The target was a DUF4279 domain-containing protein from Pseudomonadota: MSCLETFATLRILSPTLAPAQIGAALGLEPTRVAALDPSSRYRPRREHHFWAWSSEGRVDSLDGLVHVRAVLDLLQGREQALAGLRQAGCALDVSCYWVSSGQGGPALDLDAMTRLAALGLEIWWDVYFEQERGYSEERPAADGAQ

The starting antibody Fv, numbered sequentially along each chain, was: VH: QVQLQESGPGLVKPSETLSLTCTVSGFSGMRGSWHWVRQAPGKGLEWLGVIDIDGFDDYNTPFTSRLTISVDTSKNQFSLKLSSVTAADTAVYYCARSKNKALAHWGQGTLVTVSS VL: EIVLTQSPDFQSVTPKEKVTITCRASQSVKNFLHWYQQKPDQSPKLLIKHATKLESGIPSRFSGSGSGTDFTLTINSLEAEDAATYYCQQSGSQIWTFGQGTKLEIK

A model of the two together, with the target as the first chain:
């Protein structure tokens, strides 16, 4: 599996709850917040406060499952808090960022799928491809396409 | 390999708006965090700000009132607008992409001079 | 704002010597501290990420150490090509900052 970069992010969007209220309900410090901004050209920013916790830079692995498990471990014991946030109108998911060199993709095992379901969390696969240049630039090729 | 290339006018008059574009190639889409960094002649690196394709942006404190970073996914570009420039804004401007919270990919930089 | 202070600002060094550059953060950045090399008229190049991890393609004579607020970049057996300015940079908060830089010259 050719993974170049991966991380998982718990995302919480609320039309009404400020980021500090979301953090207080979870008892967690976010890795990123953004207040609702009615002047933004981007609809999600115009309509929602944003609260996130990301494994980016906190988990050193190219295994996407390790990153998803970091989010699951963070949320262990917080099922009622998450349900409360949903009842308050929050949208919640786990975004899985993945950069591939061409083949393969992320996978979940049964344990991770069971834990996601128990937490009421959907997963979003955010997959991108980075084009790798072969050796042609580093070889003395007389007239190759580059 | 992700490649980044800055473009825009090299000379801007005081009080006008500095506008630069970074063109991204070698990467599908614009997902990720896209940064601007500058360096005044003979000085150190100064982080200006960041944006992602959902429009979540952050700006270094001195620039919050006059800096805007935007992304255009249809052109594989992100851009910088810095209003009300002075001679102090003369610098080499770099675009960059972060990977795992570190600035792993950099453009070659473009010099912008603010002069009458 | 997290201020990063590097030491020294400037150092003239002899080839093959060991060079140590420090970076002190005004508050903890955990391991979100990175080191860059910039040669004259070139873009910065990432050397060390997350305090200790050597970036791919960087010579093993470079190493990083530290966590929290105190960090060190070490160059073992300096080579002439290592003459450059070195910057630390933190990404432990939403607002990123660079140190003021350390210029190394070969003499």
């Amino acid at each position: 599996m050719s993974c170049l970069e991966t991380f998982a992010t718990l995302r919480i969007l609320s039309p009404t709850l400020a980021p500090a209220q979301i953090g207080a309900a979870l008892g967690l410090e976010p890795t990123r917040v953004a207040a609702l901004d009615p002047s933004s050209r981007y609809r999600p920013r115009r309509e929602h406060h944003f609260w996130a916790w990301s494994s980016e830079g906190r988990v050193d692995s190219l295994d996407g499952l390790v990153h998803v498990r970091a989010v699951l471990d963070l949320l262990q014991g917080r099922e009622q808090a998450l349900a409360g946030l949903r009842q308050a109108g929050c949208a919640l998911d786990v975004s899985c960022y993945w950069v591939s060199s061409g083949q393969g993709g992320p996978a979940l095992d049964l344990d991770a799928m069971t834990r996601l379901a128990a937490l009421g969390l959907e997963i979003w696969w955010d997959v991108y491809f980075e084009q790798e240049r072969g050796y042609s630039e580093e070889r003395p090729a007389a007239d190759g396409a580059q | 390999q992700v490649q980044l290339q800055e473009s825009g006018p090299g000379l801007v008059k005081p009080s006008e708006t500095l506008s630069l574009t970074c063109t991204v190639s070698g990467f599908s889409g614009m997902r990720g965090s896209w940064h601007w960094v500058r360096q005044a002649p003979g000085k150190g690196l100064e982080w200006l700000g960041v944006i992602d394709i959902d429009g979540f942006d952050d700006y270094n404190t001195p620039f919050t009132s006059r800096l805007t970073i935007s992304v255009d996914t249809s052109k594989n570009q992100f851009s910088l607008k810095l209003s009300s420039v002075t001679a102090a804004d003369t610098a080499v401007y770099y675009c960059a992409r972060s990977k795992n919270k570190a600035l792993a990919h950099w453009g070659q930089g473009t010099l912008v001079t603010v002069s009458s | 704002e997290i201020v990063l202070t590097q030491s020294p600002d400037f150092q003239s060094v002899t080839p093959k010597e060991k060079v140590t550059i420090t970076c002190r953060a005004s508050q903890s950045v955990k391991n979100f501290l990175h080191w860059y090399q910039q040669k004259p008229d070139q873009s910065p190049k990432l050397l060390i990420k997350h305090a200790t991890k050597l970036e791919s393609g960087i010579p093993s004579r470079f190493s990083g150490s530290g966590s929290g607020t105190d960090f060190t970049l070490t160059i073992n057996s300096l080579e002439a090509e290592d003459a450059a300015t070195y910057y630390c940079q933190q990404s432990g908060s939403q607002i990123w900052t660079f140190g003021q830089g350390t210029k190394l010259e070969i003499k």

All structures and binding outcomes described here were predicted, not measured.

Step 1 changed heavy-chain Asp58 to Ala and Lys99 to Val. Asp58 had formed a salt bridge with target Arg32, while Lys99 had rested against target Glu5 and hydrogen-bonded to the Leu4 backbone. The variant's predicted grip loosened greatly, and no reliable pose emerged. Losing those polar contacts was a plausible cause, although the substitutions could not be judged separately.

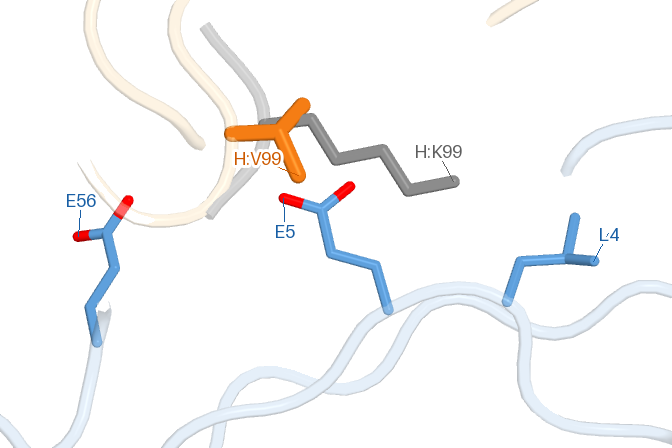
Heavy-chain Lys99 to Val, with the old side chain gray, the new one orange, and target Leu4, Glu5 and Glu56 blue. In every panel, a dashed line is a polar contact in that particular model; a bond that most other predictions lack is treated as absent in the text.

Step 2 changed heavy-chain Phe56 to Trp in CDR-H2, where Phe56 had contacted target Ala34, Arg45 and Phe50 and made a backbone hydrogen bond to Arg32. Set against the starting design, the variant showed superior predicted binding and became the template, the design on which further substitutions were made. Trp56 lay against target Ala34, Arg46 and Phe50, and the salt bridge from heavy-chain Asp57 moved from target Arg45 to Arg46. The larger ring probably covered this partly hydrophobic patch more fully.

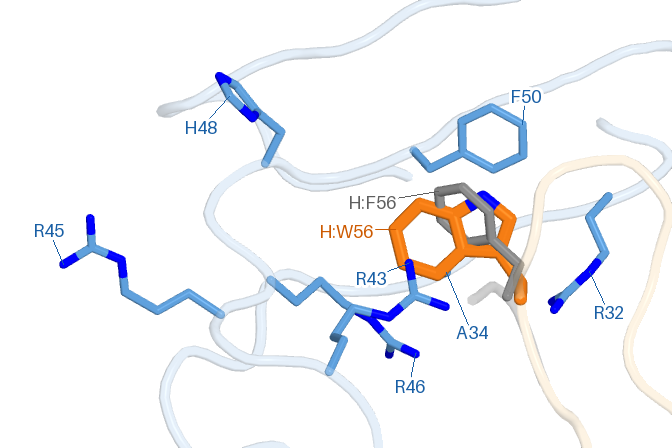
Heavy-chain Phe56 to Trp among target Arg32, Ala34, Arg45, Arg46 and Phe50.

Step 3 combined heavy-chain Gly55 to Lys with light-chain Gln94 to Asp. Gly55 had grazed target Arg43, and Gln94 had contacted target Arg32 and hydrogen-bonded to the Val33 backbone. The pair made predicted binding much weaker, leaving no dependable model of the complex. A lysine beside the target's arginines may have been repelled, but either substitution could have been responsible.

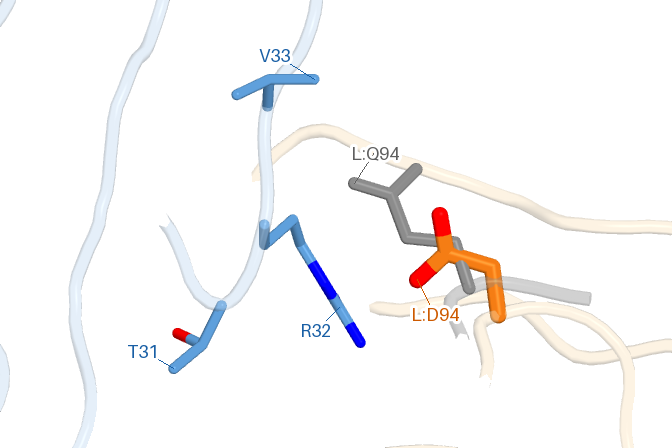
Light-chain Gln94 to Asp beside target Thr31, Arg32 and Val33.

Step 4 changed heavy-chain Trp56 to Thr, removing the ring that met target Ala34, Arg46 and Phe50. With this substitution introduced, binding was expected to weaken sharply. The antibody could not be placed with confidence. Threonine was probably too small and polar for a patch that had accommodated both aromatic residues.

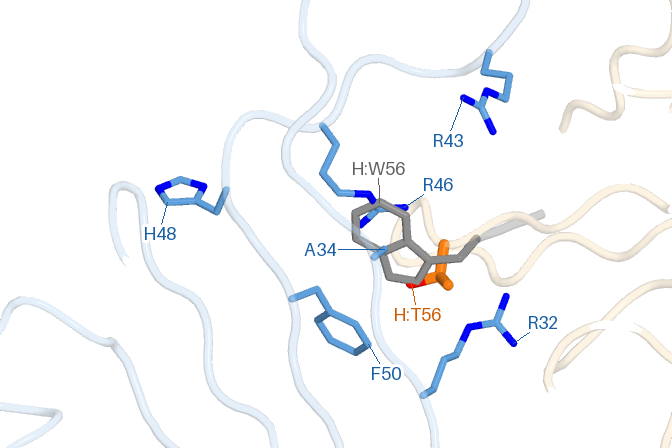
Heavy-chain Trp56 to Thr near target Ala34, Arg46 and Phe50.

Step 5 changed heavy-chain Asn100 to Arg in CDR-H3, where Asn100 had only brushed target Glu56 and Gly57. So modified, the antibody was predicted to bind far less strongly. Arg100 gained a salt bridge with target Asp60 and backbone hydrogen bonds to Glu5 and Glu56. However, the pose shifted, breaking the hydrogen bond from heavy-chain Gly26 to target Gln131 and some contacts with target Tyr97. The distant losses apparently outweighed the local gains.

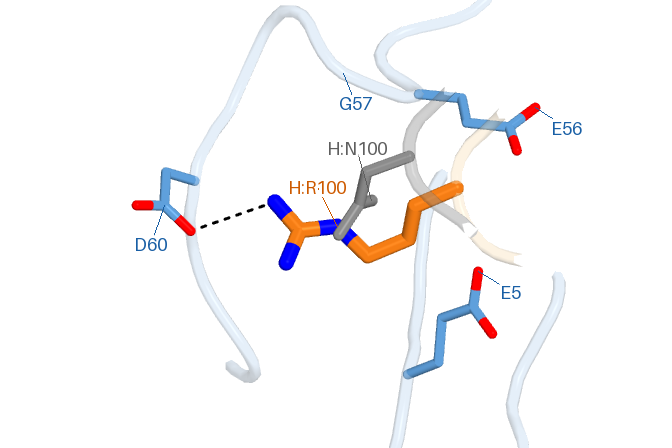
Heavy-chain Asn100 to Arg with target Glu5, Glu56, Gly57 and Asp60.

Step 6 changed heavy-chain Asp57 to Phe. Asp57 had leaned on target Tyr42 and formed a salt bridge with Arg46. The modelled grip loosened markedly, and no credible pose remained. This arginine-rich stretch of the target probably needed a countercharge, which a phenyl ring could not supply.

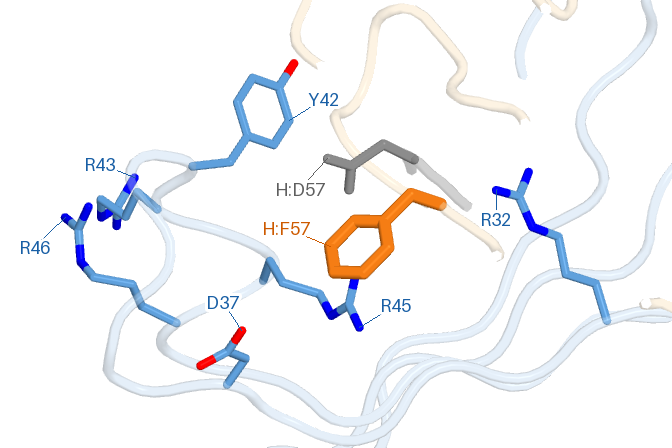
Heavy-chain Asp57 to Phe near target Tyr42, Arg45 and Arg46.

Step 7 paired heavy-chain Phe27 to Ser with light-chain Gln94 to Tyr. Phe27, in CDR-H1, had sat against target Val99 and Tyr128, while Gln94 had engaged target Arg32 and Val33. Compared with the template, the variant showed far inferior computed binding, and its placement was uncertain. Lost hydrophobic contact at the first site or crowding at the second could have explained this.

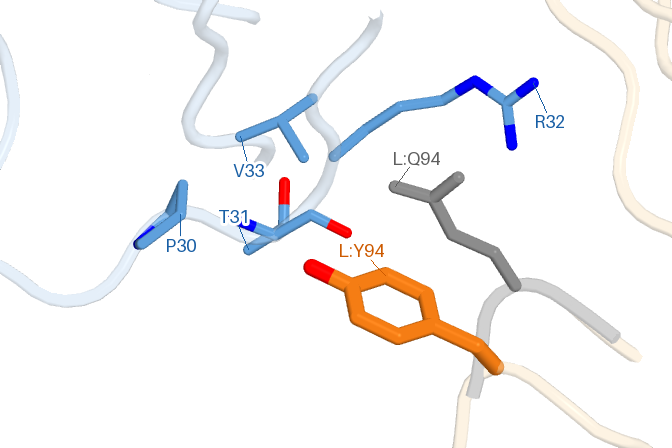
Light-chain Gln94 to Tyr beside target Pro30, Thr31, Arg32 and Val33.

Step 8 changed heavy-chain Asp58 to Ala and Lys99 to Arg. Asp58 had paired with target Arg32, and Lys99 had touched target Glu5. The substitutions made predicted binding much weaker, with no trustworthy pose. Because arginine preserved the charge at position 99, the lost Asp58 salt bridge, shared with step 1, was the likelier cause, though it was never tested alone.

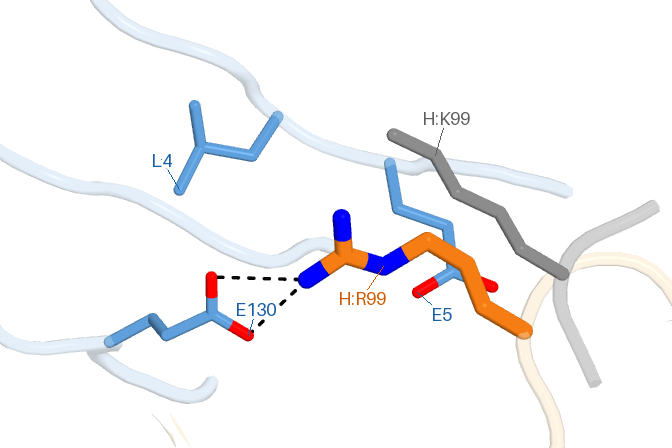
Heavy-chain Lys99 to Arg with target Leu4, Glu5 and Glu130.

Step 9 combined heavy-chain Tyr59 to Met with light-chain Phe32 to Tyr. Tyr59 had made no consistent target contact, whereas Phe32 had covered target Gly57 and Arg58. With both introduced, binding was expected to weaken greatly. Tyr32 kept the ring's contacts and added a hydrogen bond to target Arg58, but heavy-chain Gly26 lost its bond to target Gln131, and contacts around target Tyr97 rearranged. The contacts at the substituted sites did not explain the decline.

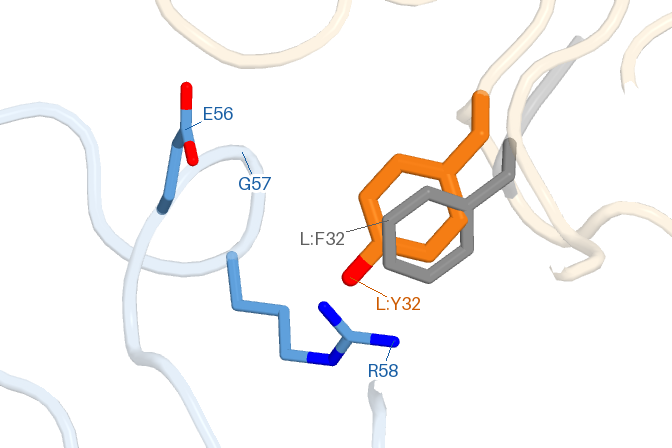
Light-chain Phe32 to Tyr beside target Glu56, Gly57 and Arg58.

Step 10 changed heavy-chain Ser28 to His and Arg97 to Gln. Ser28 had hydrogen-bonded to the target Phe129 backbone through both its own backbone and its hydroxyl. Arg97 had formed a salt bridge with target Glu5 and a hydrogen bond to target Tyr97. The resulting antibody was predicted to bind far less strongly, and its pose was unresolved. Loss of the small hydroxyl, the positive charge or both probably mattered.

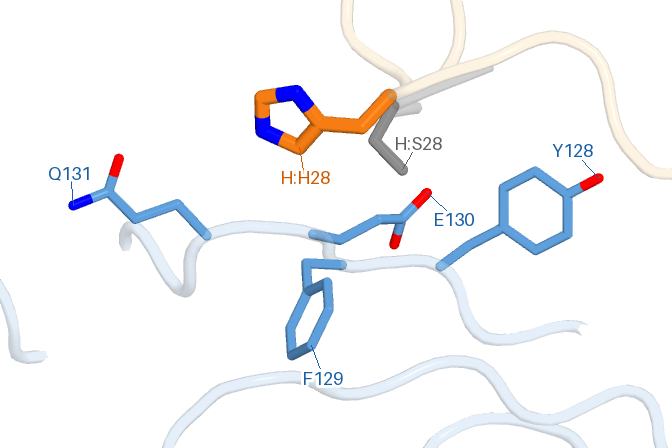
Heavy-chain Ser28 to His along target Tyr128, Phe129, Glu130 and Gln131.

Step 11 changed heavy-chain Arg97 to Tyr, replacing only the partner of target Glu5 and Tyr97. The computed grip loosened severely, and no reliable complex was obtained. A rigid, neutral ring presumably could not reproduce arginine's flexible reach and charge pairing.

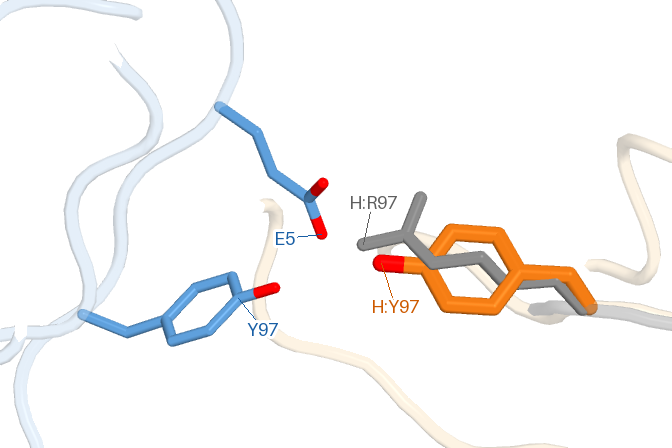
Heavy-chain Arg97 to Tyr, laid onto the template's pose, with target Glu5 and Tyr97.

Step 12 changed heavy-chain Lys101 to Leu in CDR-H3. Lys101 had lain against target Glu56 and formed a salt bridge with it. Set against the template, the variant showed superior predicted binding, and Leu101 was carried forward alongside Trp56. Leucine contacted both target Glu56 and Gly57. Snug nonpolar contact with this loop may have been worth more than the salt bridge, since ion pairs often contribute little when exposed to water.

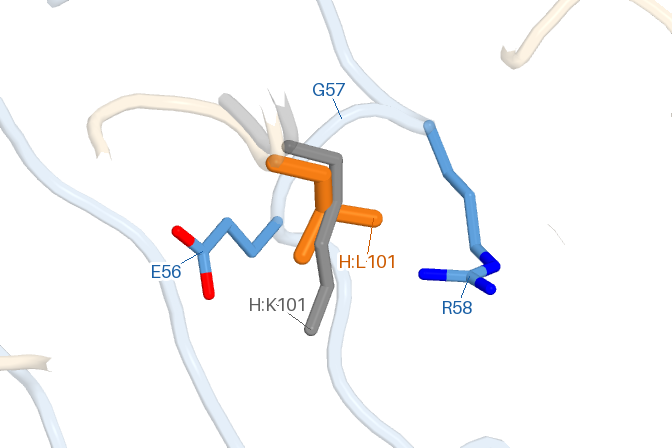
Heavy-chain Lys101 to Leu beside target Glu56, Gly57 and Arg58.

Step 13 changed heavy-chain Arg97 to Ile, where the arginine had still bonded to target Glu5 and Tyr97. This made predicted binding weaker. Ile97 found no lasting target contact, and heavy-chain Gly26 and Ser28 lost their backbone hydrogen bonds with target Gln131 and Phe129. Together with step 11, this suggested that neither aliphatic nor aromatic bulk could replace arginine's polar interactions.

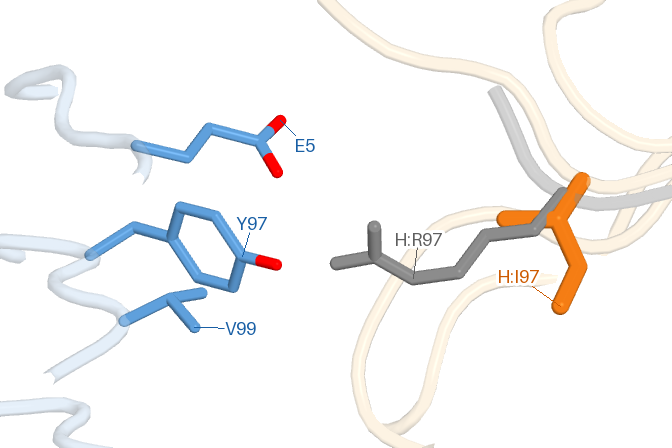
Heavy-chain Arg97 to Ile with target Glu5, Tyr97 and Val99.

Step 14 changed heavy-chain Arg97 to Tyr and Leu101 to Pro. Arg97 had held target Glu5 and Tyr97, and Leu101 had met target Glu56 and Gly57. With this pair introduced, binding was expected to fall steeply, and no convincing pose was found. The tyrosine substitution had been enough for a similar result in step 11, so the effect of proline remained unknown.

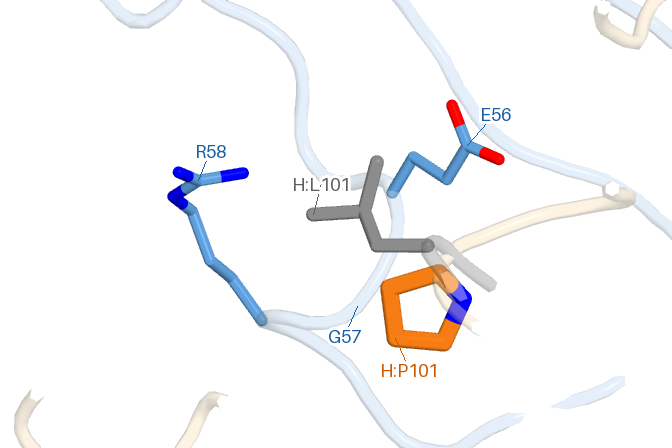
Heavy-chain Leu101 to Pro, laid onto the template's pose, with target Glu56, Gly57 and Arg58.

Step 15 changed heavy-chain Gly29 to Leu in CDR-H1, where the glycine had lightly touched target Tyr128. So altered, the antibody was predicted to bind less strongly. Leu29 made no stable target contact. Heavy-chain Met30 now reached target Tyr128, but the backbone pairing with target Phe129 and Gln131 was lost. Replacing the flexible glycine probably reshaped the loop.

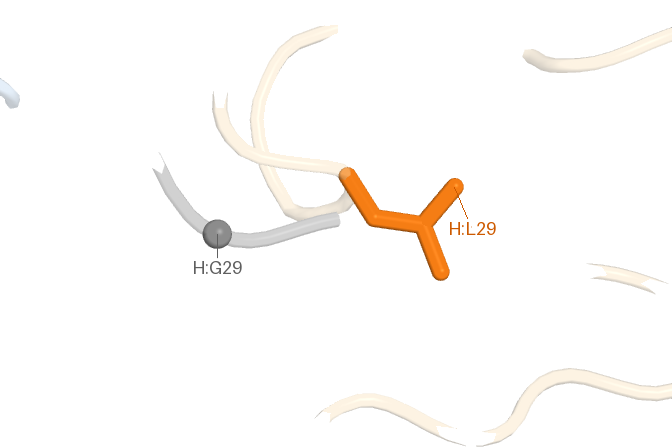
Heavy-chain Gly29 to Leu, with the template laid onto the variant's pose and no target residue near enough to draw.

Step 16 changed heavy-chain Arg31 to Pro and Asn100 to Ser. Arg31 had contacted target Tyr97, formed a salt bridge with Asp126 and hydrogen-bonded to Tyr128, while lying near the like-charged target Arg11. Asn100 had made a backbone hydrogen bond to target Glu56. The predicted grip tightened greatly, and the variant became the template. Pro31 nestled against target Tyr97, Val99 and Tyr128, and heavy-chain Phe27 and Gly32 gained backbone hydrogen bonds to target Gln131 and Tyr97, respectively. Ser100 kept the bond to target Glu56. Proline may have relieved charge repulsion and steadied the loop on a hydrophobic surface, but neither substitution was tested alone, so the gain belonged to the pair.

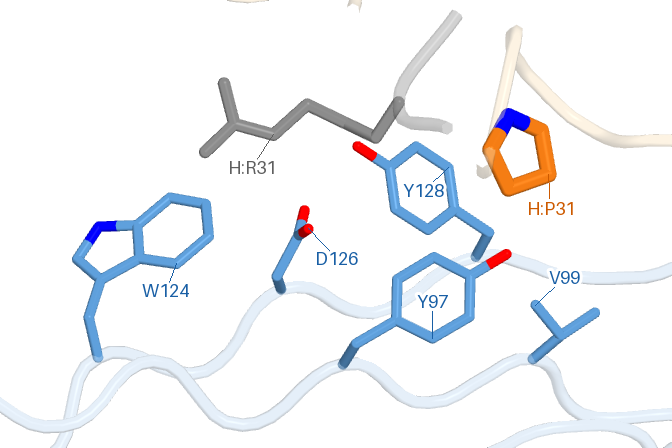
Heavy-chain Arg31 to Pro among target Tyr97, Val99, Trp124, Asp126 and Tyr128.

The best design carried heavy-chain Arg31 to Pro, Phe56 to Trp, Asn100 to Ser and Lys101 to Leu, and was predicted to bind far more strongly than the starting antibody: VH: QVQLQESGPGLVKPSETLSLTCTVSGFSGMPGSWHWVRQAPGKGLEWLGVIDIDGWDDYNTPFTSRLTISVDTSKNQFSLKLSSVTAADTAVYYCARSKSLALAHWGQGTLVTVSS VL: EIVLTQSPDFQSVTPKEKVTITCRASQSVKNFLHWYQQKPDQSPKLLIKHATKLESGIPSRFSGSGSGTDFTLTINSLEAEDAATYYCQQSGSQIWTFGQGTKLEIK

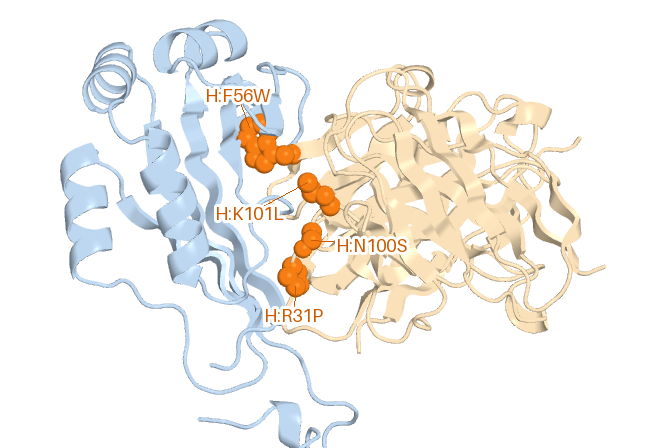
The whole final complex, with the target pale blue, the antibody pale orange and the side chains that differ from the start as orange spheres.

Overall, the predictions favored a CDR-H1 that paired heavy-chain Gly26 and Ser28 with the backbone of target Gln131 and Phe129, kept Gly29, and presented nonpolar Phe27 and Pro31 to the surface around target Val99. In CDR-H2, they favored a large aromatic at heavy-chain position 56 against target Ala34 and Phe50, with acidic Asp52, Asp57 and Asp58 facing target Arg32 and Arg45. In CDR-H3, they favored heavy-chain Arg97 for target Glu5 and Tyr97, and Leu101 against target Glu56 and Gly57. Heavy-chain Pro31 and Ser100 were supported only in combination. Light-chain Phe32, His50, Lys53 and Gln94 completed the interface unchanged.

The predictions disfavored a small polar residue at heavy-chain position 56, arginine at 100, leucine at 29, and removal of the charge at 57, 97 and probably 58. New contacts did not improve predicted binding in any variant that also lost backbone pairing between CDR-H1 and the target.